# Fitting a nanobody to ribosomal protein bS20

How does a binder grip a helical surface where greasy side chains lie among charged and polar ones? It has to cover the nonpolar patches while leaving polar groups either a partner or access to water. That is the problem posed by this site on small ribosomal subunit protein bS20, from an Acidobacteriota bacterium.

Target sequence: MANIKSAAKKARRDVKARLRNRGSRSSLKTQLKSFDALILSGNRAEALKLLPAIFGLVDRAQKTGLIHKNAANRKKSRLSIKVKKLK

Starting nanobody: QVKLEESGGGLVQAGRSLRLSCAASEHLSSFNFMGWFRQAPGKERESVAVIVIGNGFISYADSVKGRFTISRDNAKKTLYLQMNSLKPEDTAVYYCAAIPAKRPSKMSWGQGTQVTVSS

Co-folded model of the target and the binder:
Amino acid sequence: MANIKSAAKKARRDVKARLRNRGSRSSLKTQLKSFDALILSGNRAEALKLLPAIFGLVDRAQKTGLIHKNAANRKKSRLSIKVKKLK
Amino acid sequence: QVKLEESGGGLVQAGRSLRLSCAASEHLSSFNFMGWFRQAPGKERESVAVIVIGNGFISYADSVKGRFTISRDNAKKTLYLQMNSLKPEDTAVYYCAAIPAKRPSKMSWGQGTQVTVSS
């Protein structure tokens, strides 16, 4: 009896974790697209003002397991390059 | 057209607190990002605190972590900045800014509110 209830509780927790991670990854993509749009419009000064917050967002995603360290580093490097190209 | 209006600035002694408000003309869910920025005399405007509206992620500048708290009231369409343990180096014009979800290529800015911290 106790083992059955424990297994059911764990299963509910696993489903909630998967749904949370899917939503968090989709939200990350949306925010990065919004920042990319700012870059594409040529607003270098405004992009620079937001860059620390965007780096924090990427670092948080890596720390919480949404993306691997190498992917986070590549993303930040690519964002820095994009902002530098705006001149 | 998005409008942002800051209030709550003023002259305050070091160690005291102030709360800034930013009233938006639209529901806050219409933005991807909102935040507080500041510009001290002779310096460039810098980010202070930014919130990602969709998931609630918050980023603070290192110089204000533990002292400042960004928050919001969706019903009032208002973003807040609680500034505790104020220091003279916090003296600046504070600006509210937001990036609309529909127009993400441009930040909307408020007019700014002066915060002066005397020692």

All structures and binding outcomes here are computed, and none comes from experiment. Residues are numbered sequentially along each chain, not by an antibody scheme. Each candidate makes one mutation in the incumbent, the best binder so far.

## Candidate 1

Q: Binder Asn55, in CDR2, only grazes target Ser27 and Leu57. What happens on mutating asparagine 55 to threonine?

A: The candidate ranks worse than the starting design. No reliable pose emerges, so contacts cannot explain why.

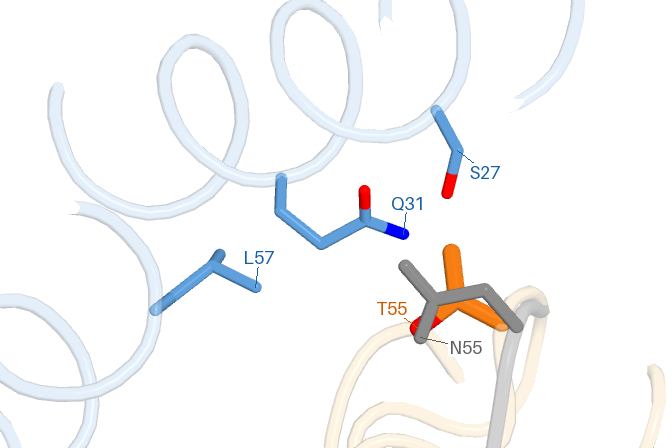
Asparagine 55 to threonine, overlaid on the earlier pose, with the old side chain gray, the new one orange, and target Ser27, Gln31 and Leu57 blue. In every panel, a dashed line is a polar contact in that particular model; a bond that most other predictions lack is treated as absent in the text.

## Candidate 2

Q: Binder Phe57, in CDR2, rests against target Gly56, Leu57 and Arg60. How does phenylalanine 57 to methionine fare?

A: Predicted binding is about the same, and the incumbent stays. Methionine keeps target Leu57 and Arg60 but loses Gly56. Among other shifts, the backbone of binder Ile58 gains a hydrogen bond to target Arg60, which may help compensate.

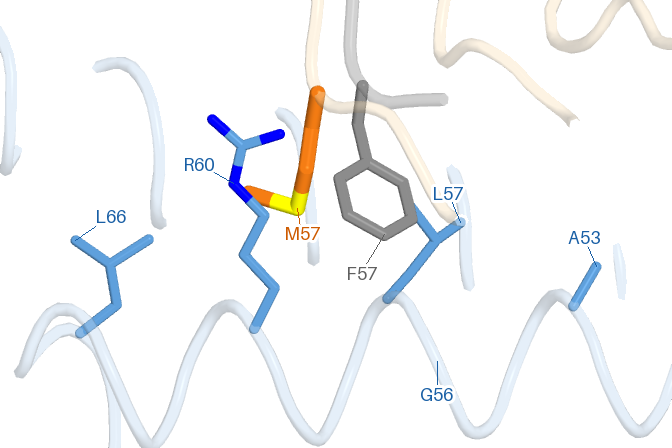
Phenylalanine 57 to methionine, with target Gly56, Leu57 and Arg60.

## Candidate 3

Q: Binder Ser59, also in CDR2, touches target Ala53. What does serine 59 to glutamate do?

A: It is predicted to diminish binding. The pose is uncertain, but a carboxylate may be poorly accommodated beside a nonpolar alanine.

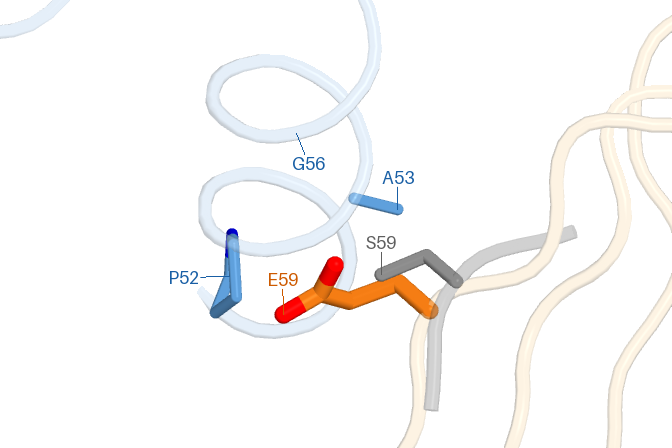
Serine 59 to glutamate, near target Pro52, Ala53 and Gly56.

## Candidate 4

Q: And serine 59 to valine, placing a small hydrophobic group at that contact with target Ala53?

A: This candidate ranks worse too, with no dependable pose. Hydrophobicity alone appears insufficient here.

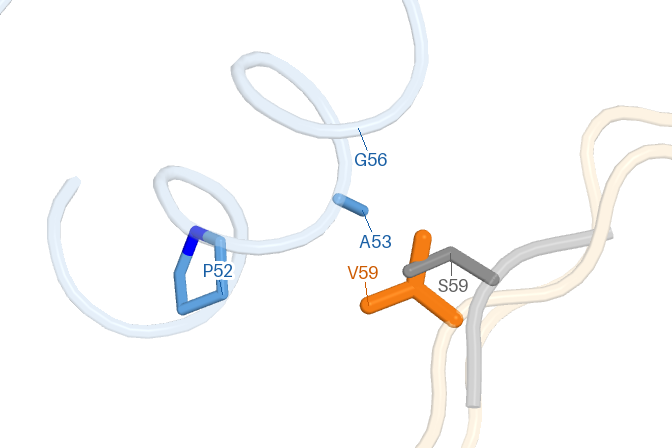
Serine 59 to valine, near target Pro52, Ala53 and Gly56.

## Candidate 5

Q: Return to binder Asn55, which skims target Ser27 and Leu57. What follows from asparagine 55 to aspartate?

A: The mutation is expected to enhance affinity and is carried forward. Aspartate packs against target Ser27, hydrogen-bonds to it, and forms a salt bridge with target Arg60. Packing also shifts elsewhere, but the likely benefit is a complementary charge on a side chain of nearly unchanged shape.

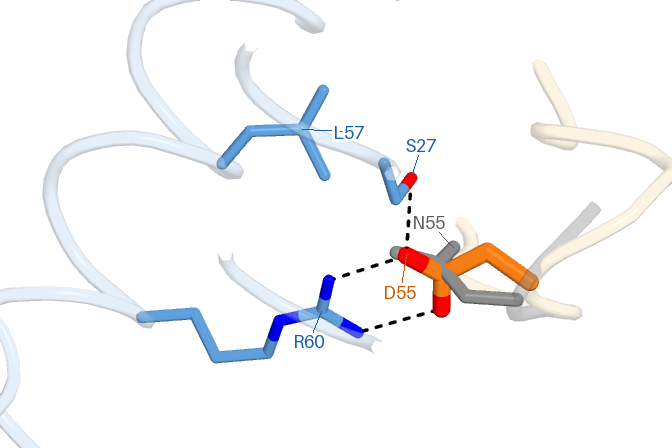
Asparagine 55 to aspartate, with target Ser27, Leu57 and Arg60.

## Candidate 6

Q: Binder Phe57 covers target Gly56, Leu57 and Arg60. What about phenylalanine 57 to threonine?

A: The candidate is predicted to bind far more weakly and cannot be placed with confidence. A short, polar side chain probably cannot cover the same surface.

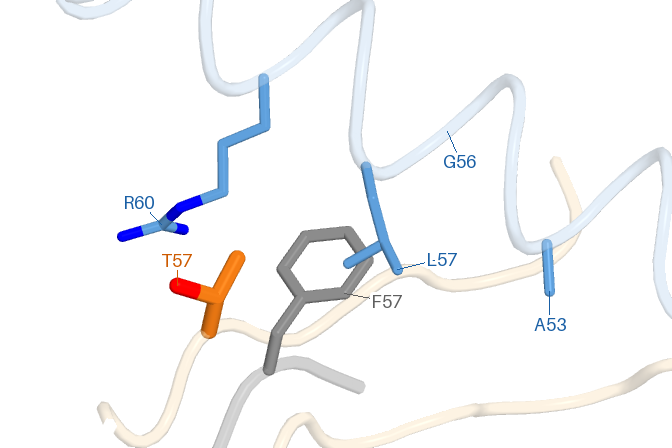
Phenylalanine 57 to threonine, with target Gly56, Leu57 and Arg60.

## Candidate 7

Q: In CDR1, binder Phe33 lies against target Gln31, Leu50 and Ile54. How does phenylalanine 33 to tryptophan compare?

A: It ranks worse. Tryptophan hydrogen-bonds to target Gln31 and reaches Ala53, but both it and binder Ile99 lose target Leu50. Binder Asn32 also loses its hydrogen bond to target Ser34. The larger ring seems to disturb more than it adds.

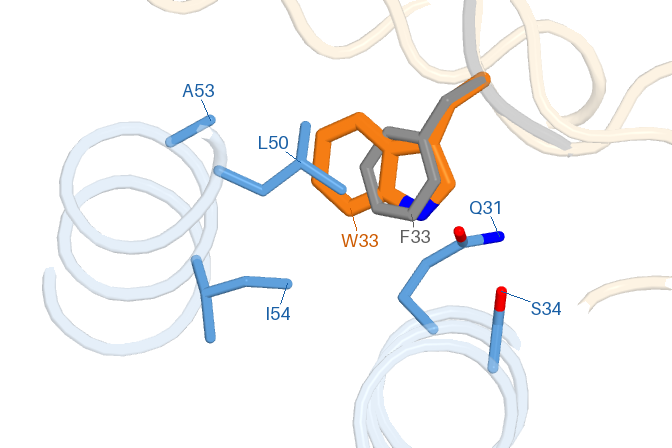
Phenylalanine 33 to tryptophan, among target Gln31, Ser34, Leu50, Ala53 and Ile54.

## Candidate 8

Q: Binder Ser59 still meets only target Ala53. What would you expect from serine 59 to phenylalanine?

A: This candidate is predicted to bind more tightly and becomes the incumbent. The ring spans target Pro52 and Ala53, plausibly burying nonpolar surface beyond serine's reach. Meanwhile, binder CDR3 gains a contact with target Leu38 and loses contacts with Leu50 and Ala37.

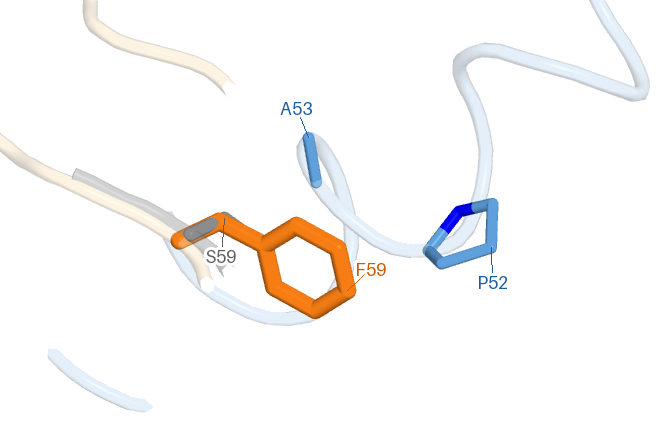
Serine 59 to phenylalanine, beside target Pro52 and Ala53.

## Candidate 9

Q: Binder Arg103, in CDR3, has no persistent contact with the target. Does arginine 103 to tyrosine matter?

A: The ranking hardly moves, so arginine stays. Tyrosine finds no lasting partner either, which probably explains the indifference.

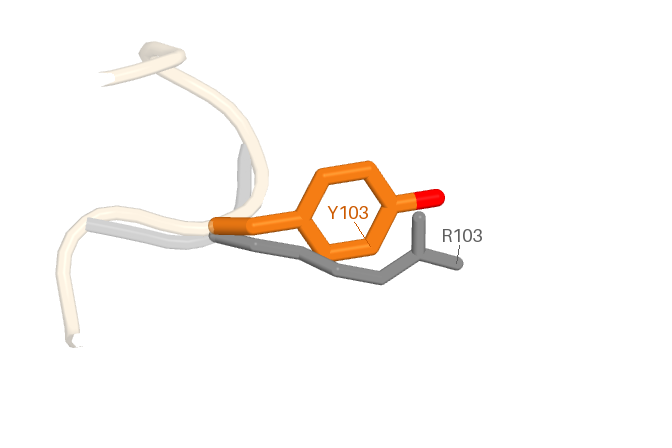
Arginine 103 to tyrosine, with no target residue close enough to draw.

## Candidate 10

Q: Binder Phe59 now sits over target Pro52 and Ala53. What comes of phenylalanine 59 to leucine?

A: It is expected to reduce affinity sharply. No trustworthy pose is available, but a branched aliphatic group may be a poor substitute for a flat ring.

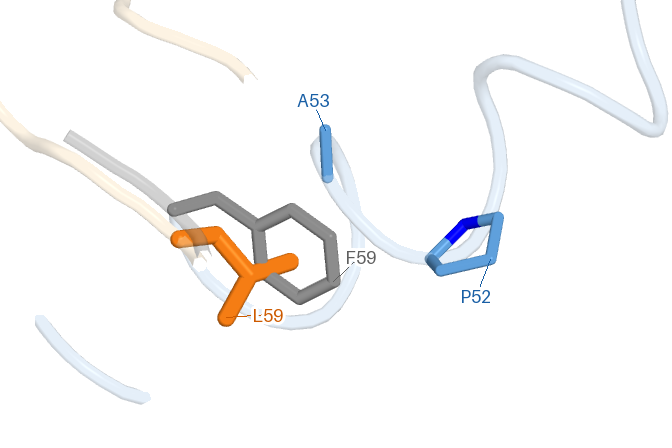
Phenylalanine 59 to leucine, beside target Pro52 and Ala53.

## Candidate 11

Q: Binder Val50, in CDR2, contacts target Ala53. What does one more carbon do, in valine 50 to isoleucine?

A: Predicted binding is essentially unchanged, and valine remains. Isoleucine keeps the same contact, while binder Met107 trades target Leu38 for Leu50. The extra bulk seems merely tolerated.

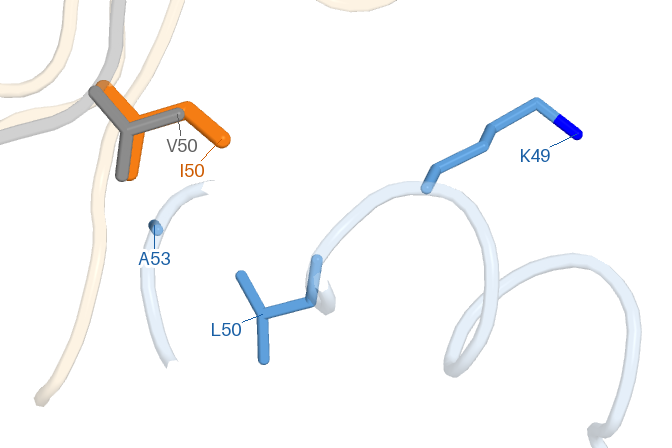
Valine 50 to isoleucine, with target Lys49, Leu50 and Ala53.

## Candidate 12

Q: Phenylalanine 59 to tyrosine adds a hydroxyl to the binder ring covering target Pro52 and Ala53. Where does it rank?

A: About level with the incumbent, which is retained. Both contacts persist, suggesting that the ring does the work.

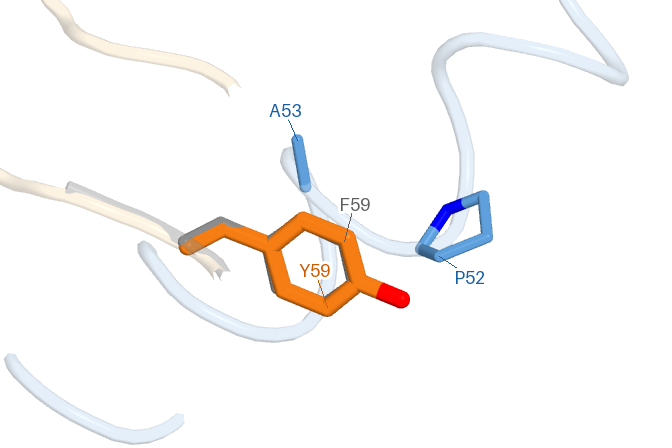
Phenylalanine 59 to tyrosine, beside target Pro52 and Ala53.

## Candidate 13

Q: Consider binder Phe57 again, against target Gly56, Leu57 and Arg60. How does phenylalanine 57 to valine do?

A: It ranks far worse and yields no convincing pose. Valine is nonpolar, but presumably lacks the reach.

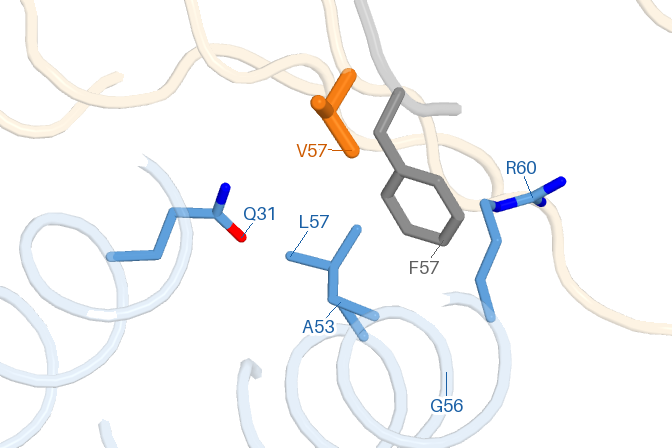
Phenylalanine 57 to valine, with target Gly56, Leu57 and Arg60.

## Candidate 14

Q: Binder Pro100, in CDR3, makes no sustained target contact. What is the effect of proline 100 to tyrosine?

A: It is predicted to boost binding, giving a new incumbent. Tyrosine has no stable target contact either, though binder Asn32 gains a hydrogen bond to target Gln31 and binder Met107 loses target Leu38. Replacing a rigid proline may let the loop settle differently, but the contacts leave the cause open.

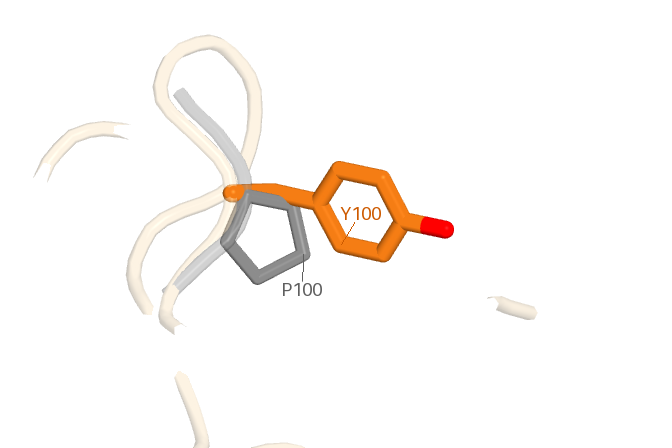
Proline 100 to tyrosine, with no target residue close enough to draw.

## Candidate 15

Q: Binder Val50 now touches target Leu50 and Ala53. What happens with valine 50 to aspartate?

A: Much weaker binding is predicted. The pose is unresolved, but burying a charge against nonpolar side chains is a likely cost.

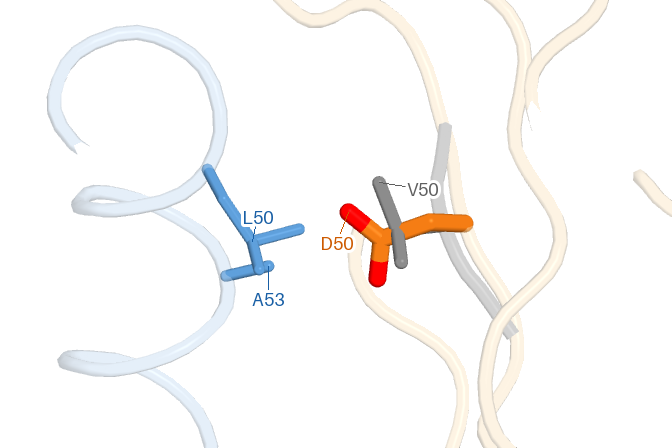
Valine 50 to aspartate, overlaid on the earlier pose beside target Leu50 and Ala53.

## Candidate 16

Q: With binder Tyr100 in place, Phe57 still covers target Gly56, Leu57 and Arg60. How does phenylalanine 57 to valine fare now?

A: Again it ranks far worse. Valine misses target Gly56, and binder Asp55 loses its salt bridge to target Arg60. The hydrogen bond from binder Asn32 to target Gln31 goes too. A new backbone hydrogen bond between binder Pro104 and target Leu38 apparently cannot compensate.

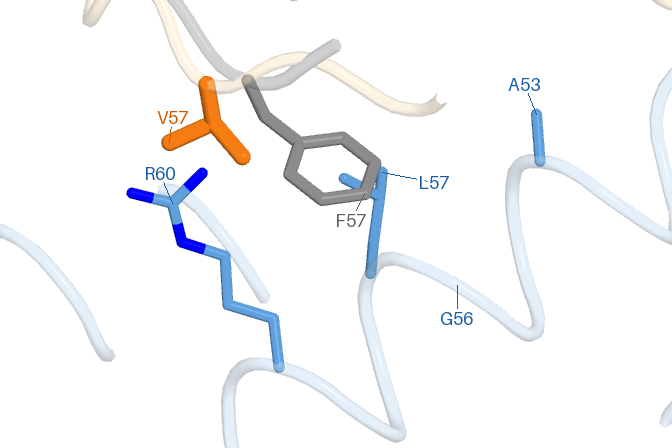
Valine replacing phenylalanine 57, near target Ala53, Gly56, Leu57 and Arg60.

## Candidate 17

Q: And phenylalanine 57 to threonine, at those same contacts in this incumbent?

A: It is expected to reduce affinity greatly. The contacts change as they do with valine, and binder Phe33 also loses target Leu50. Shortening this side chain seems to unsettle the wider interface.

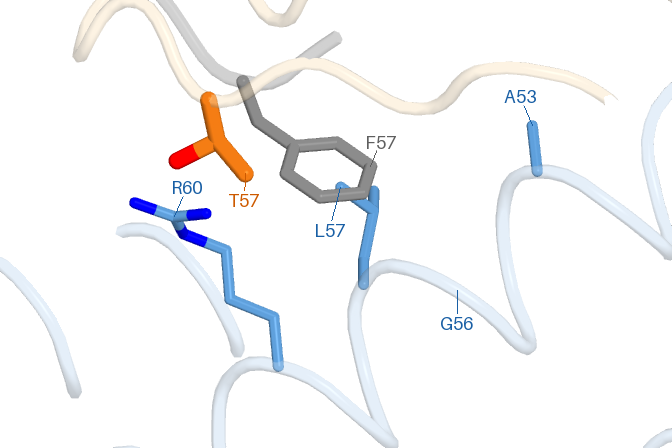
Threonine replacing phenylalanine 57, near target Ala53, Gly56, Leu57 and Arg60.

## Candidate 18

Q: Phenylalanine 57 to histidine offers a different ring to target Gly56, Leu57 and Arg60. What results?

A: The candidate is predicted to bind far more weakly. Histidine keeps target Leu57 and Arg60 but not Gly56, while binder Asp55 loses its salt bridge and binder Asn32 its bond to target Gln31. This ring is probably too small or too polar.

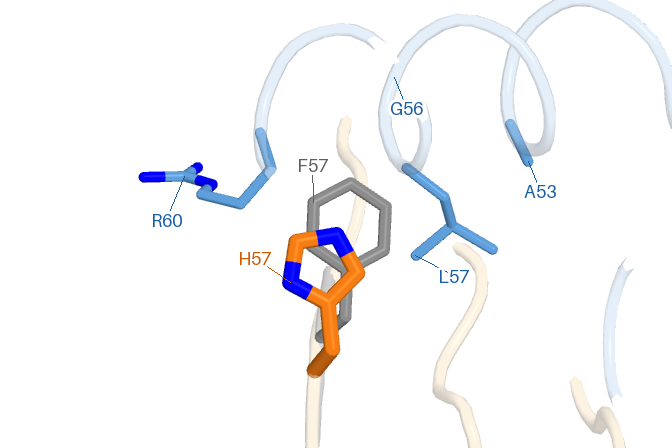
Phenylalanine 57 to histidine, with target Gly56, Leu57 and Arg60.

## Candidate 19

Q: What about phenylalanine 57 to leucine, putting an aliphatic group where the ring meets target Gly56, Leu57 and Arg60?

A: It is predicted to diminish binding severely. Leucine holds target Leu57 and Arg60 but misses Gly56, binder Phe33 loses target Leu50, and binder Asp55 again loses its salt bridge. Methionine gives up Gly56 without a clear penalty in the design lacking that bridge, so the ring may matter partly by positioning target Arg60 for it.

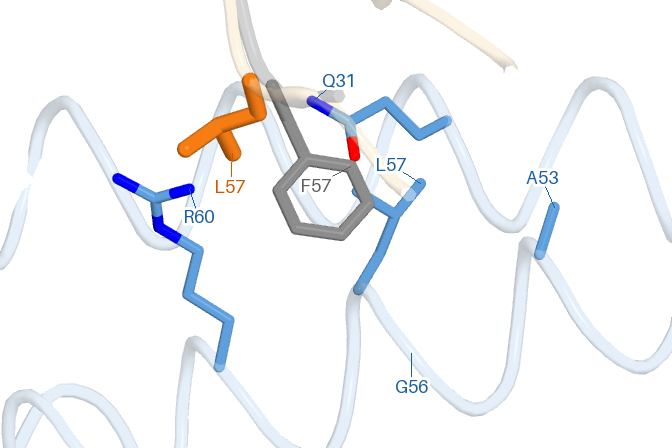
Phenylalanine 57 to leucine, with target Gly56, Leu57 and Arg60.

## The final design

The overall best is candidate 14, which combines asparagine 55 to aspartate, serine 59 to phenylalanine and proline 100 to tyrosine. It ranks far better than the start, and its interface is predicted with confidence.

Final sequence: QVKLEESGGGLVQAGRSLRLSCAASEHLSSFNFMGWFRQAPGKERESVAVIVIGDGFIFYADSVKGRFTISRDNAKKTLYLQMNSLKPEDTAVYYCAAIYAKRPSKMSWGQGTQVTVSS

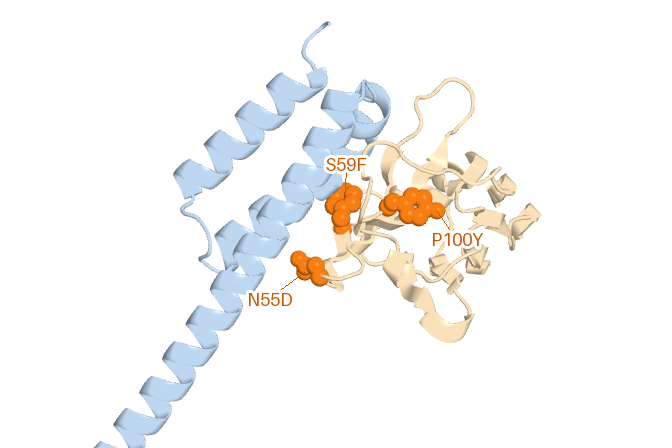
The final complex, with the target pale blue, the binder pale orange and the mutated side chains as orange spheres.

## What this target wants

In binder CDR2, the predictions favor aspartate at 55 for target Ser27 and Arg60, with phenylalanine at 57 covering target Gly56, Leu57 and Arg60. They also favor phenylalanine or tyrosine at 59, over target Pro52 and Ala53, and valine or isoleucine at 50.

In CDR1, they favor phenylalanine over tryptophan at 33, beside binder Asn32, which hydrogen-bonds to target Gln31 and Ser34. In CDR3, tyrosine is preferred to proline at 100, apparently indirectly. The modelled interface also has binder Met107 and Trp109 hydrogen-bonding to target Glu46, and framework residues against target Lys49, though these binder positions are untested.

The predictions argue against negative charge at binder positions 50 and 59, threonine at 55, valine or leucine at 59, and threonine, valine, histidine or leucine at 57. Overall, they favor broad rings over the target's nonpolar patches, and charge where an opposite charge is within reach.